Biochemist: The target is a bacterial DNA-binding transcriptional regulator of the IclR family, or possibly one domain of it.

Its sequence is: MATWTFLTNHAHVLLCVADNANVRLRDVAVQVGITERAAQRIVTELEEAGYLDREREGRRNTYRLNTAMPLRHPLDRDHRIGELLAAFANSQGK

The starting minibinder, 66 residues long, is: SSPRDRWERRIVKADIFMLELREAKLEKREKSGEATPEDRAYLKKVREYKKAAKELLREVRARMAQ

The predicted pose of the binder on its target:
Amino acid sequence: MATWTFLTNHAHVLLCVADNANVRLRDVAVQVGITERAAQRIVTELEEAGYLDREREGRRNTYRLNTAMPLRHPLDRDHRIGELLAAFANSQGK
Amino acid sequence: SSPRDRWERRIVKADIFMLELREAKLEKREKSGEATPEDRAYLKKVREYKKAAKELLREVRARMAQ
């Protein structure tokens, strides 16, 4: 199994949310390999930075991603998170 | 293929995407004469990371083709 990646935990959490707008934070934590407390903190940080909005719908949150937001690192800022999400979603040959 | 394999493939593809963006940016700086010594050192690392990530992607795809 691959044990390393170049994406940050913030990016991984963002991708989990992109994959399931109703994802539970405990499931995000398992997927990313962090504590639920860390996943909660990261979601709050992403929301504060403007990358996602969360709304309660019944007993769960629903997340919306702001795909027009620029990538955060200075080397990446000419590009938007929507491009990352598209690369993540794409699968040549399925 | 397993859900874990499909997730890993998608994550590694996202890694490669990000590395290619940085490579292009740093190469543009180098071509324009604006690259710092730090930029040049990082470009070398980005190329190494990209090679490693592409090798990992091939391994994941081979496992999924079983």
């Amino acid at each position: 199994m691959a044990t390393w990646t170049f994406l940050t935990n913030h990016a991984h959490v963002l991708l989990c949310v992109a994959d399931n707008a109703n994802v539970r934070l405990r499931d995000v934590a398992v997927q990313v390999g962090i504590t639920e407390r860390a996943a909660q903190r990261i979601v709050t940080e992403l929301e504060e930075a403007g990358y996602l909005d969360r709304e309660r719908e019944g007993r769960r949150n629903t997340y919306r991603l702001n795909t027009a937001m620029p990538l955060r690192h200075p080397l990446d800022r000419d590009h938007r998170i929507g491009e990352l999400l598209a690369a993540f979603a794409n699968s040549q040959g399925k | 293929s397993s859900p874990r394999d499909r997730w890993e493939r998608r994550i590694v593809k996202a890694d490669i995407f990000m590395l290619e963006l940085r490579e292009a940016k740093l190469e543009k700086r180098e071509k324009s004469g604006e690259a710092t010594p730090e930029d040049r050192a990082y470009l070398k690392k980005v190329r190494e990371y990209k090679k490693a990530a592409k090798e990992l992607l091939r391994e994941v795809r081979a496992r999924m083709a079983q």

Where does it sit?

Structural biologist: Every structure and effect here is a model's prediction, with no binding measurements behind it. The site combines the target's helical residues, including Asp19, Leu75, Asp76, Leu84 and Phe88, with loop residues such as Trp4, Phe6 and Asp78. The binder's first helix makes most of the contacts, while its second reaches target Trp4, Phe6 and Leu75. This design is our initial baseline.

Biochemist: What does the binder mutant p.Phe17Met/p.Arg22Lys/p.Tyr42Lys/p.Ala53Gln do?

Structural biologist: The predicted effect is strongly negative. In the baseline, Phe17 rests on target Glu83, Leu84 and Ala87, Arg22 forms a salt bridge with target Asp76, and Tyr42 meets target Leu75. Binder Ala53 has no steady contact. The mutant cannot be placed reliably, so lost packing is only a possible cause.

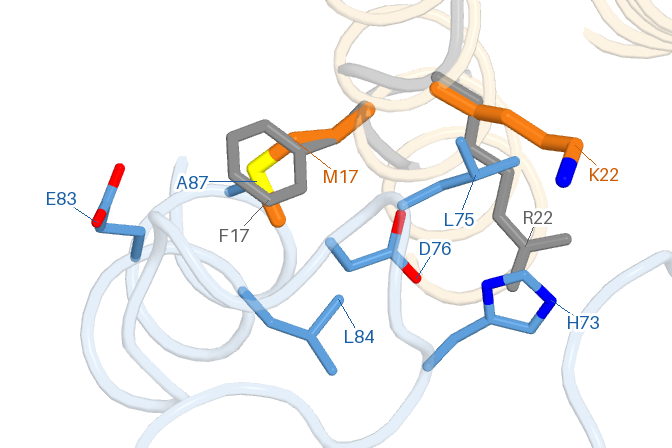
The mutations p.Arg22Lys/p.Phe17Met are overlaid on the baseline pose near target Asp76 and Leu84, with old side chains gray, new ones orange and target residues blue. Each close-up shows one of several predicted models, with close polar atoms joined by dashes; the text counts only contacts that most of the models share.

Biochemist: And p.Trp7Leu/p.Met18Phe/p.Lys25Asn/p.Tyr49Val?

Structural biologist: It comes out far behind in the prediction, with no dependable pose. The binder gives up the Trp7 ring against target Cys16, Gln31 and Phe88, the Tyr49 ring against target Phe6, and the Lys25 charge paired with target Asp78. Its flexible Met18, on target Leu71, Asp76 and Leu84, also becomes bulkier. Any of these could matter.

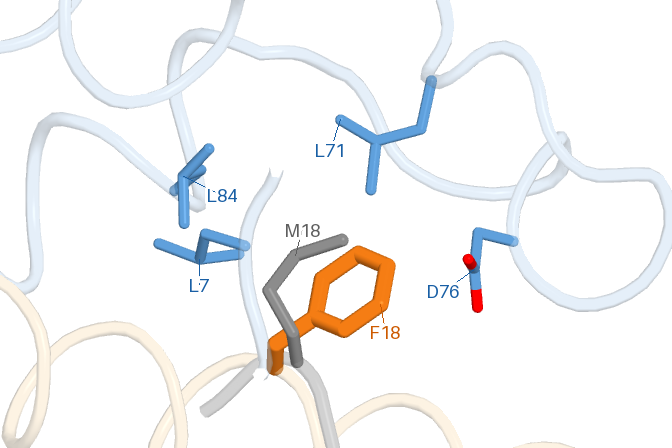
The mutation p.Met18Phe is shown with target Leu7, Leu71, Asp76 and Leu84.

Biochemist: How does p.Arg10His/p.Asp15Leu/p.Arg22His/p.Tyr49Met fare?

Structural biologist: Predicted affinity is much lower, and the placement is uncertain. The binder's arginines pair with target Asp19 and Asp76, a role that shorter, mostly neutral histidine probably fills poorly. Leucine also lacks the polar group of binder Asp15, which hydrogen-bonds to target Thr5 and the neighbouring backbone.

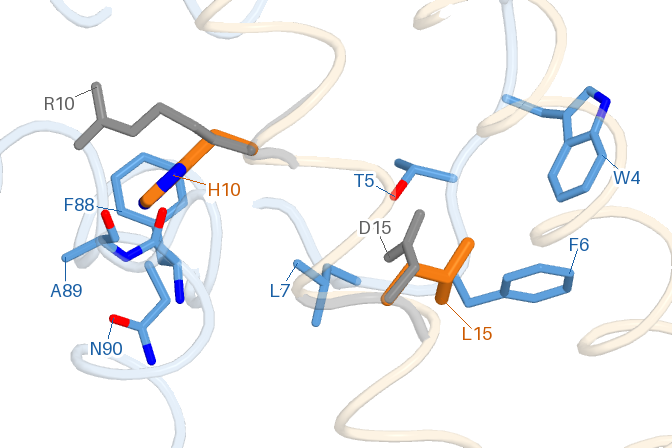
The mutations p.Arg10His/p.Asp15Leu are overlaid on the baseline pose near target Thr5, Phe6 and Phe88.

Biochemist: What about p.Trp7Lys/p.Ala52Trp?

Structural biologist: By the model, it is far less likely to bind. No trustworthy pose emerges, but lysine may be a poor substitute for a ring against target Phe88, and tryptophan may crowd the spot where binder Ala52 meets target Trp4.

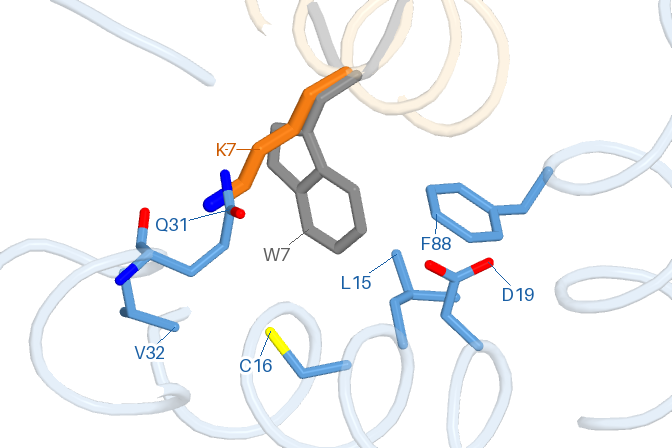
The mutation p.Trp7Lys is overlaid on the baseline pose near target Cys16, Gln31 and Phe88.

Biochemist: And p.Arg10Lys/p.Asp15Ser?

Structural biologist: This pair is predicted to be beneficial and becomes the baseline. Binder Lys10 keeps the salt bridge to target Asp19 and the packing on Phe88, though not the backbone hydrogen bond. Binder Ser15 touches target Phe6 without aspartate's hydrogen bonds, and binder Ala53 now reaches that ring too. Perhaps the smaller serine lets the loop settle against the binder, but neither mutation is tested alone.

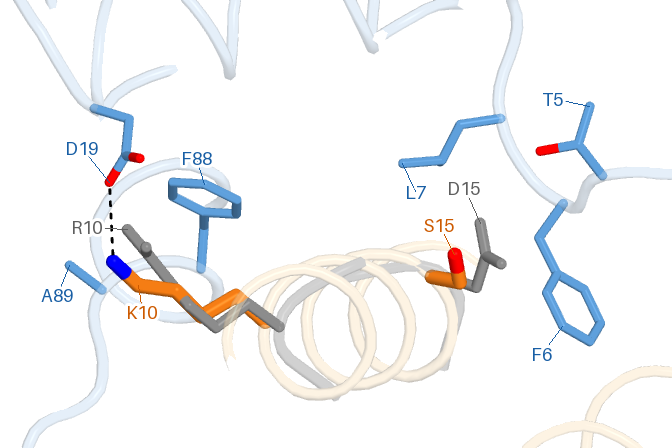
The mutations p.Arg10Lys/p.Asp15Ser are shown with target Thr5, Phe6, Asp19 and Phe88.

Biochemist: What happens with p.Lys10Arg/p.Ile11Glu/p.Arg29Tyr/p.Ala53Glu?

Structural biologist: Predicted affinity falls sharply, leaving no clear pose. In the baseline, Ile11 lies against target Leu7 and His12, Ala53 meets target Phe6, and Arg29 only grazes target Leu75. Since the starting design accommodates Arg10, the glutamates are likelier culprits: burying charge against nonpolar groups is costly.

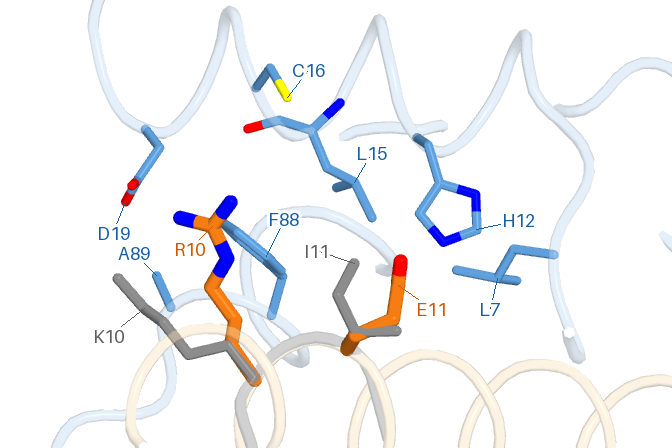
The mutations p.Ile11Glu/p.Lys10Arg are overlaid on the baseline pose near target Leu7, His12 and Asp19.

Biochemist: How does p.Lys13Thr/p.Leu19Tyr fare?

Structural biologist: It comes out ahead in the prediction, and both mutations are kept. Binder Tyr19 retains leucine's packing on target Phe6 and adds a hydrogen bond to its backbone. Binder Thr13 rests on target Ser91, where lysine only brushes the target's tail. Elsewhere, binder Arg9 gains target Ser91 and Gln92, and binder Ile11 gains target Leu15, while binder Lys25 leaves target Leu75. Either mutation could be responsible.

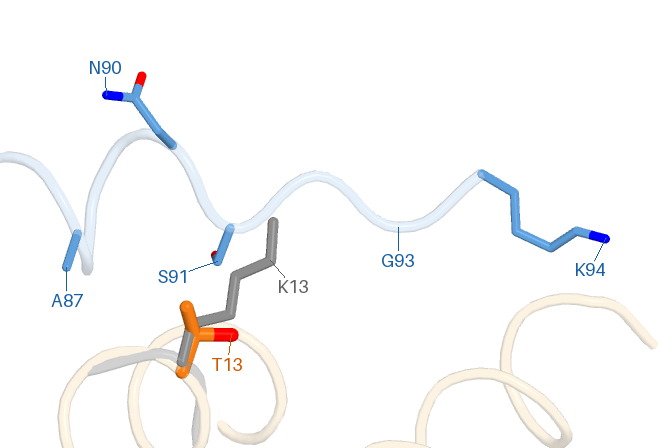
The mutation p.Lys13Thr is shown with target Ala87, Asn90 and Ser91.

Biochemist: What about p.Tyr19Val/p.Leu21His?

Structural biologist: It is predicted to be strongly deleterious, and the model cannot settle on a pose. Valine has no hydroxyl to offer the backbone of target Phe6, and histidine puts a polar ring where binder Leu21 meets target His79. Both could contribute.

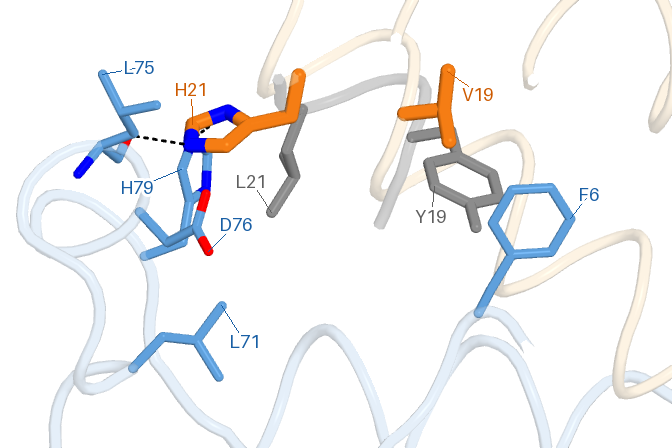
The mutations p.Leu21His/p.Tyr19Val are shown with target Phe6, Asp76 and His79.

Biochemist: And p.Trp7Val/p.Phe17Tyr/p.Ala53Ile/p.Ala65Tyr?

Structural biologist: The model makes binding much less likely and gives no reliable placement. Valine probably cannot span target Leu15, Cys16, Gln31 and Phe88 as binder Trp7 does. An added hydroxyl near target Leu84 or extra bulk against target Phe6 might also hurt. Binder Ala65 has no lasting contact to lose.

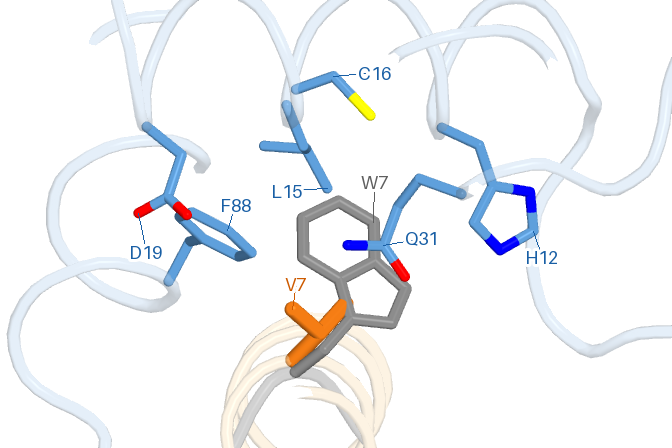
The mutation p.Trp7Val is overlaid on the baseline pose near target Leu15, Cys16, Gln31 and Phe88.

Biochemist: What does p.Thr13Asn/p.Leu21Val/p.Lys31Ala/p.Leu56Gln do?

Structural biologist: The predicted effect is positive, making this the baseline. Binder Asn13 trades packing on target Ser91 for a hydrogen bond to the backbone of Asn90, a natural job for an amide. Binder Val21 touches target Asp76 as well as His79. Binder position 31 still makes no steady contact, and 56 still just skims target Phe6. Meanwhile, binder Trp7 gains target Asp19, binder Lys25 regains target Leu75, and binder Arg9 loosens from target Gln92. The hydrogen bond may help, but its effect is not isolated.

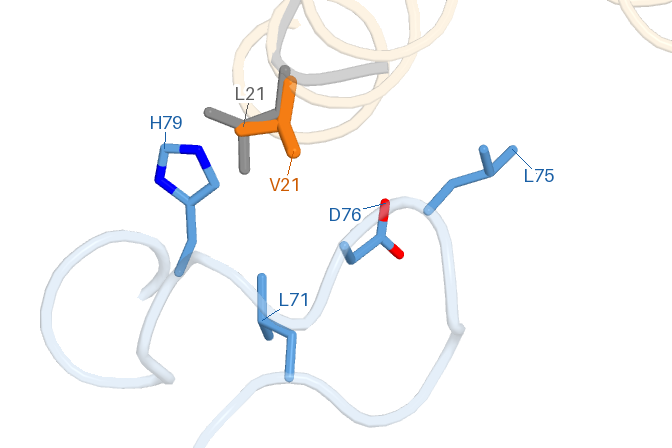
The mutation p.Leu21Val is shown with target Leu71, Leu75, Asp76 and His79.

Biochemist: What happens with p.Arg9Leu/p.Lys10Tyr/p.Phe17Val/p.Val21Tyr?

Structural biologist: The prediction puts it far behind, without a credible pose. Binder Arg9 has little contact to give up, but Tyr10 cannot form the salt bridge with target Asp19. Valine may also leave a gap over target Leu84, while binder Tyr21 may crowd target Asp76 and His79.

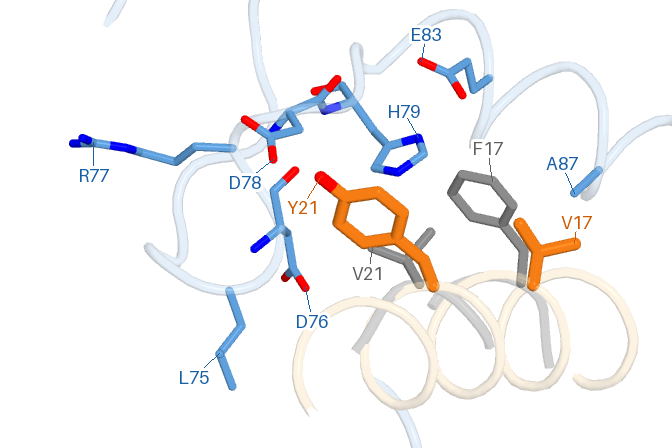
The mutations p.Phe17Val/p.Val21Tyr are overlaid on the baseline pose near target Asp76, His79, Glu83 and Ala87.

Biochemist: And p.Lys10Val/p.Asn13Tyr?

Structural biologist: Predicted affinity is much lower. Binder Val10 still touches target Phe88, but the salt bridge to Asp19 is gone. Binder Tyr13 lies along target Ala87, Asn90 and Ser91 without the backbone hydrogen bond. Although binder Arg9 regains target Gln92, binder Trp7, Ala14 and Phe17 lose target Asp19, Phe88 and Ala87, respectively. The new packing apparently cannot make up for these losses.

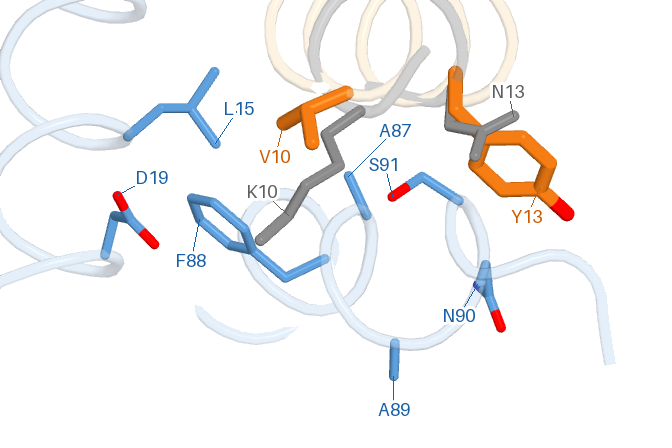
The mutations p.Lys10Val/p.Asn13Tyr are shown with target Asp19, Phe88 and Asn90.

Biochemist: How about p.Val21Leu/p.Arg29Met?

Structural biologist: That is predicted to be neutral, so the baseline stays. Leucine meets target Asp76 and His79 as valine does, and methionine, like arginine, hardly reaches target Leu75. This suggests that either aliphatic residue serves at binder position 21.

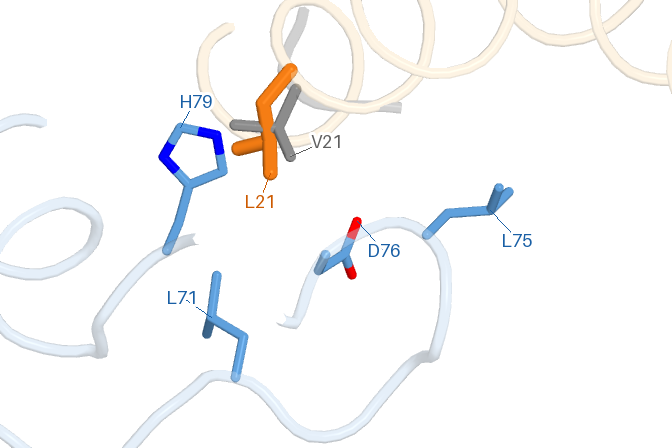
The mutation p.Val21Leu is shown with target Leu71, Leu75, Asp76 and His79.

Biochemist: What does p.Lys10Arg/p.Ala14Leu do?

Structural biologist: It has a large negative predicted effect, and its pose is unresolved. Binder Ala14 sits against target Phe88, where leucine may not fit. Arginine pairs with target Asp19 in the starting design, so suspicion falls more on the leucine.

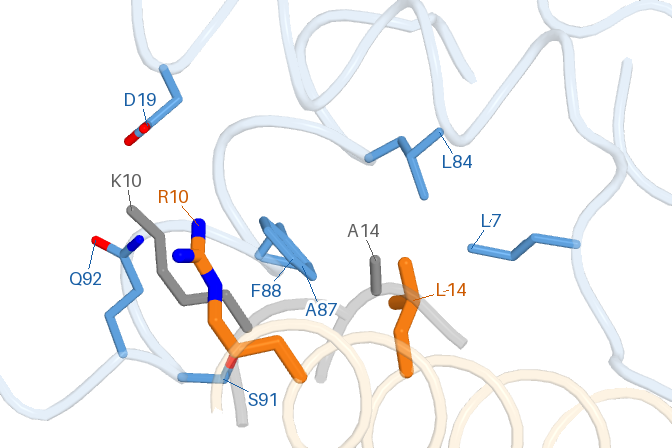
The mutations p.Ala14Leu/p.Lys10Arg are shown with target Asp19, Leu84 and Phe88.

Biochemist: And p.Ser15Ala/p.Tyr42Ile?

Structural biologist: This mutant is far less likely to bind, by the model. Binder Ser15 nestles against target Phe6 and Leu7, and binder Tyr42 covers target Leu75. Losing either the serine hydroxyl or the ring could matter, but with no reliable pose the contacts cannot say which.

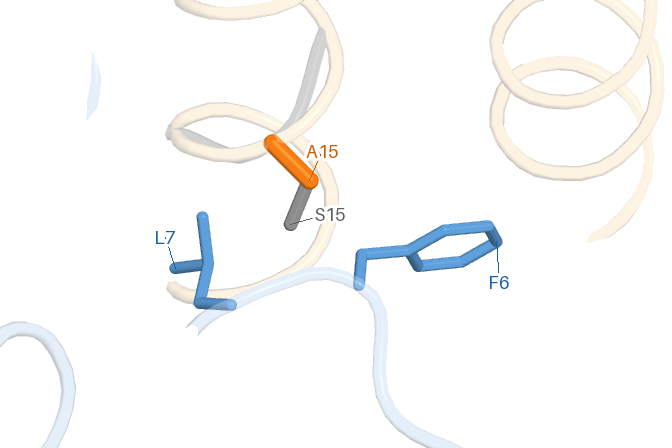
The mutation p.Ser15Ala is overlaid on the baseline pose near target Phe6 and Leu7.

Biochemist: How does p.Ala14Ile/p.Ala52Leu fare?

Structural biologist: It falls far behind in the prediction. Binder Ile14 reaches target Leu7, Leu15, Leu84 and Ala87 besides Phe88, binder position 52 switches from target Phe6 to Trp4, and binder Lys10 gains target Ser91. Yet binder Asn13 and Tyr19 lose their hydrogen bonds to the target backbone, and binder Ser15 loses target Leu7. The added bulk may wedge the partners out of position, so more packing need not mean a better fit.

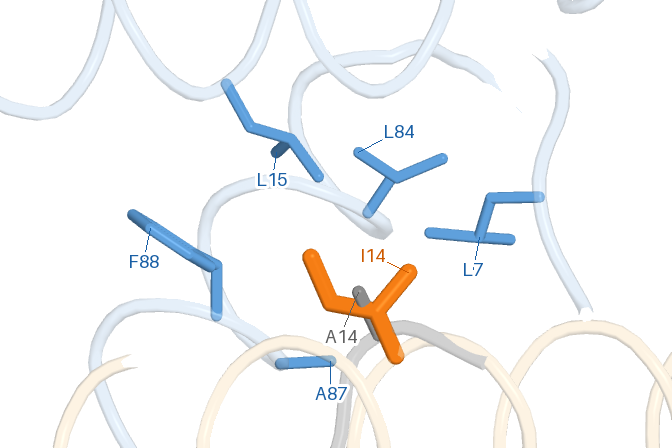
The mutation p.Ala14Ile is shown with target Leu7, Leu15, Leu84, Ala87 and Phe88.

Biochemist: What about p.Ala14Met/p.Phe17Leu?

Structural biologist: The pair is predicted to be highly deleterious, with no convincing placement. Methionine may overfill alanine's space beside target Phe88, while leucine may cover target Glu83, Leu84 and Ala87 less well than the ring does.

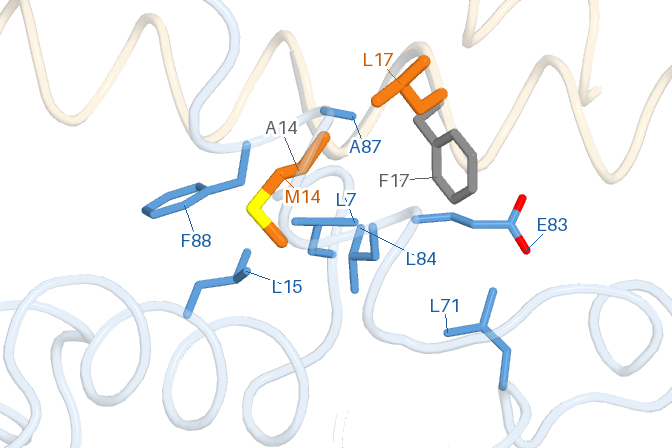
The mutations p.Phe17Leu/p.Ala14Met are overlaid on the baseline pose near target Leu84, Ala87 and Phe88.

Biochemist: And p.Ala14Glu/p.Phe17Val?

Structural biologist: Predicted affinity drops steeply, and the pose is uncertain. Glutamate would bring both bulk and charge against target Phe88, and valine offers less surface to target Leu84 and Ala87. Either could explain the drop.

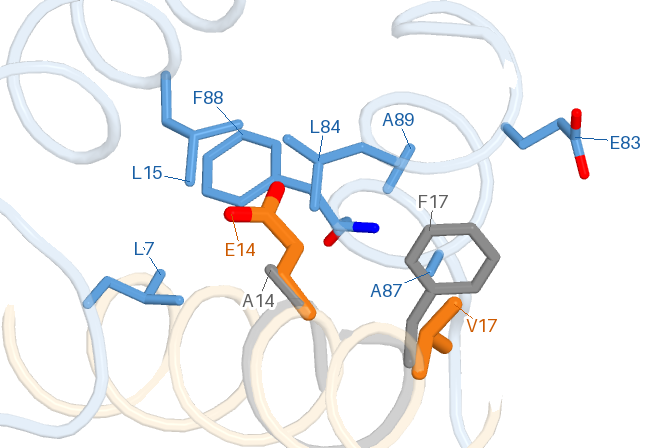
The mutations p.Phe17Val/p.Ala14Glu are overlaid on the baseline pose near target Leu84, Ala87 and Phe88.

Biochemist: Which design is best overall?

Structural biologist: The one carrying p.Arg10Lys/p.Lys13Asn/p.Asp15Ser/p.Leu19Tyr/p.Leu21Val/p.Lys31Ala/p.Leu56Gln. It comes out far ahead of the start in the prediction, with a confidently modelled interface.

Its sequence is: SSPRDRWERKIVNASIFMYEVREAKLEKREASGEATPEDRAYLKKVREYKKAAKEQLREVRARMAQ

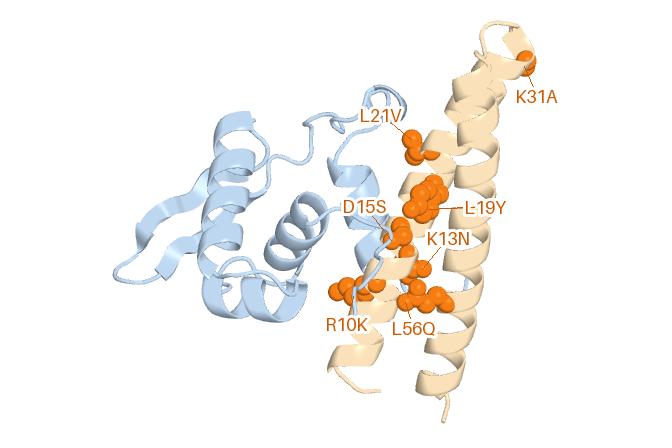
The whole final complex shows the target in pale blue and the binder in pale orange, with side chains that differ from the start as orange spheres.

Biochemist: So what does this target want from a binder?

Structural biologist: The predictions favor a first helix with a closely fitted nonpolar face: Trp7, Ile11 and a small Ala14 around target Phe88, and Phe17 and Met18 over target Leu84. Positive side chains border that face, with binder Lys10, Arg22 and Lys25 pairing with target Asp19, Asp76 and Asp78.

They also favor hydrogen bonds from binder Asn13 and Tyr19 to the loop backbone at target Asn90 and Phe6, a small polar serine at binder position 15, and valine or leucine at 21. From the second helix, Tyr42 and Tyr49 cover target Leu75 and Trp4, while Ala52 and Ala53 sit against target Phe6.

The things to avoid in the binder appear to be bulk at 14, 52 or 53, charge on the nonpolar face, replacement of Trp7 or Phe17, and loss of the salt bridges. Because every mutant combines mutations, these single-position preferences remain inferences from the predictions.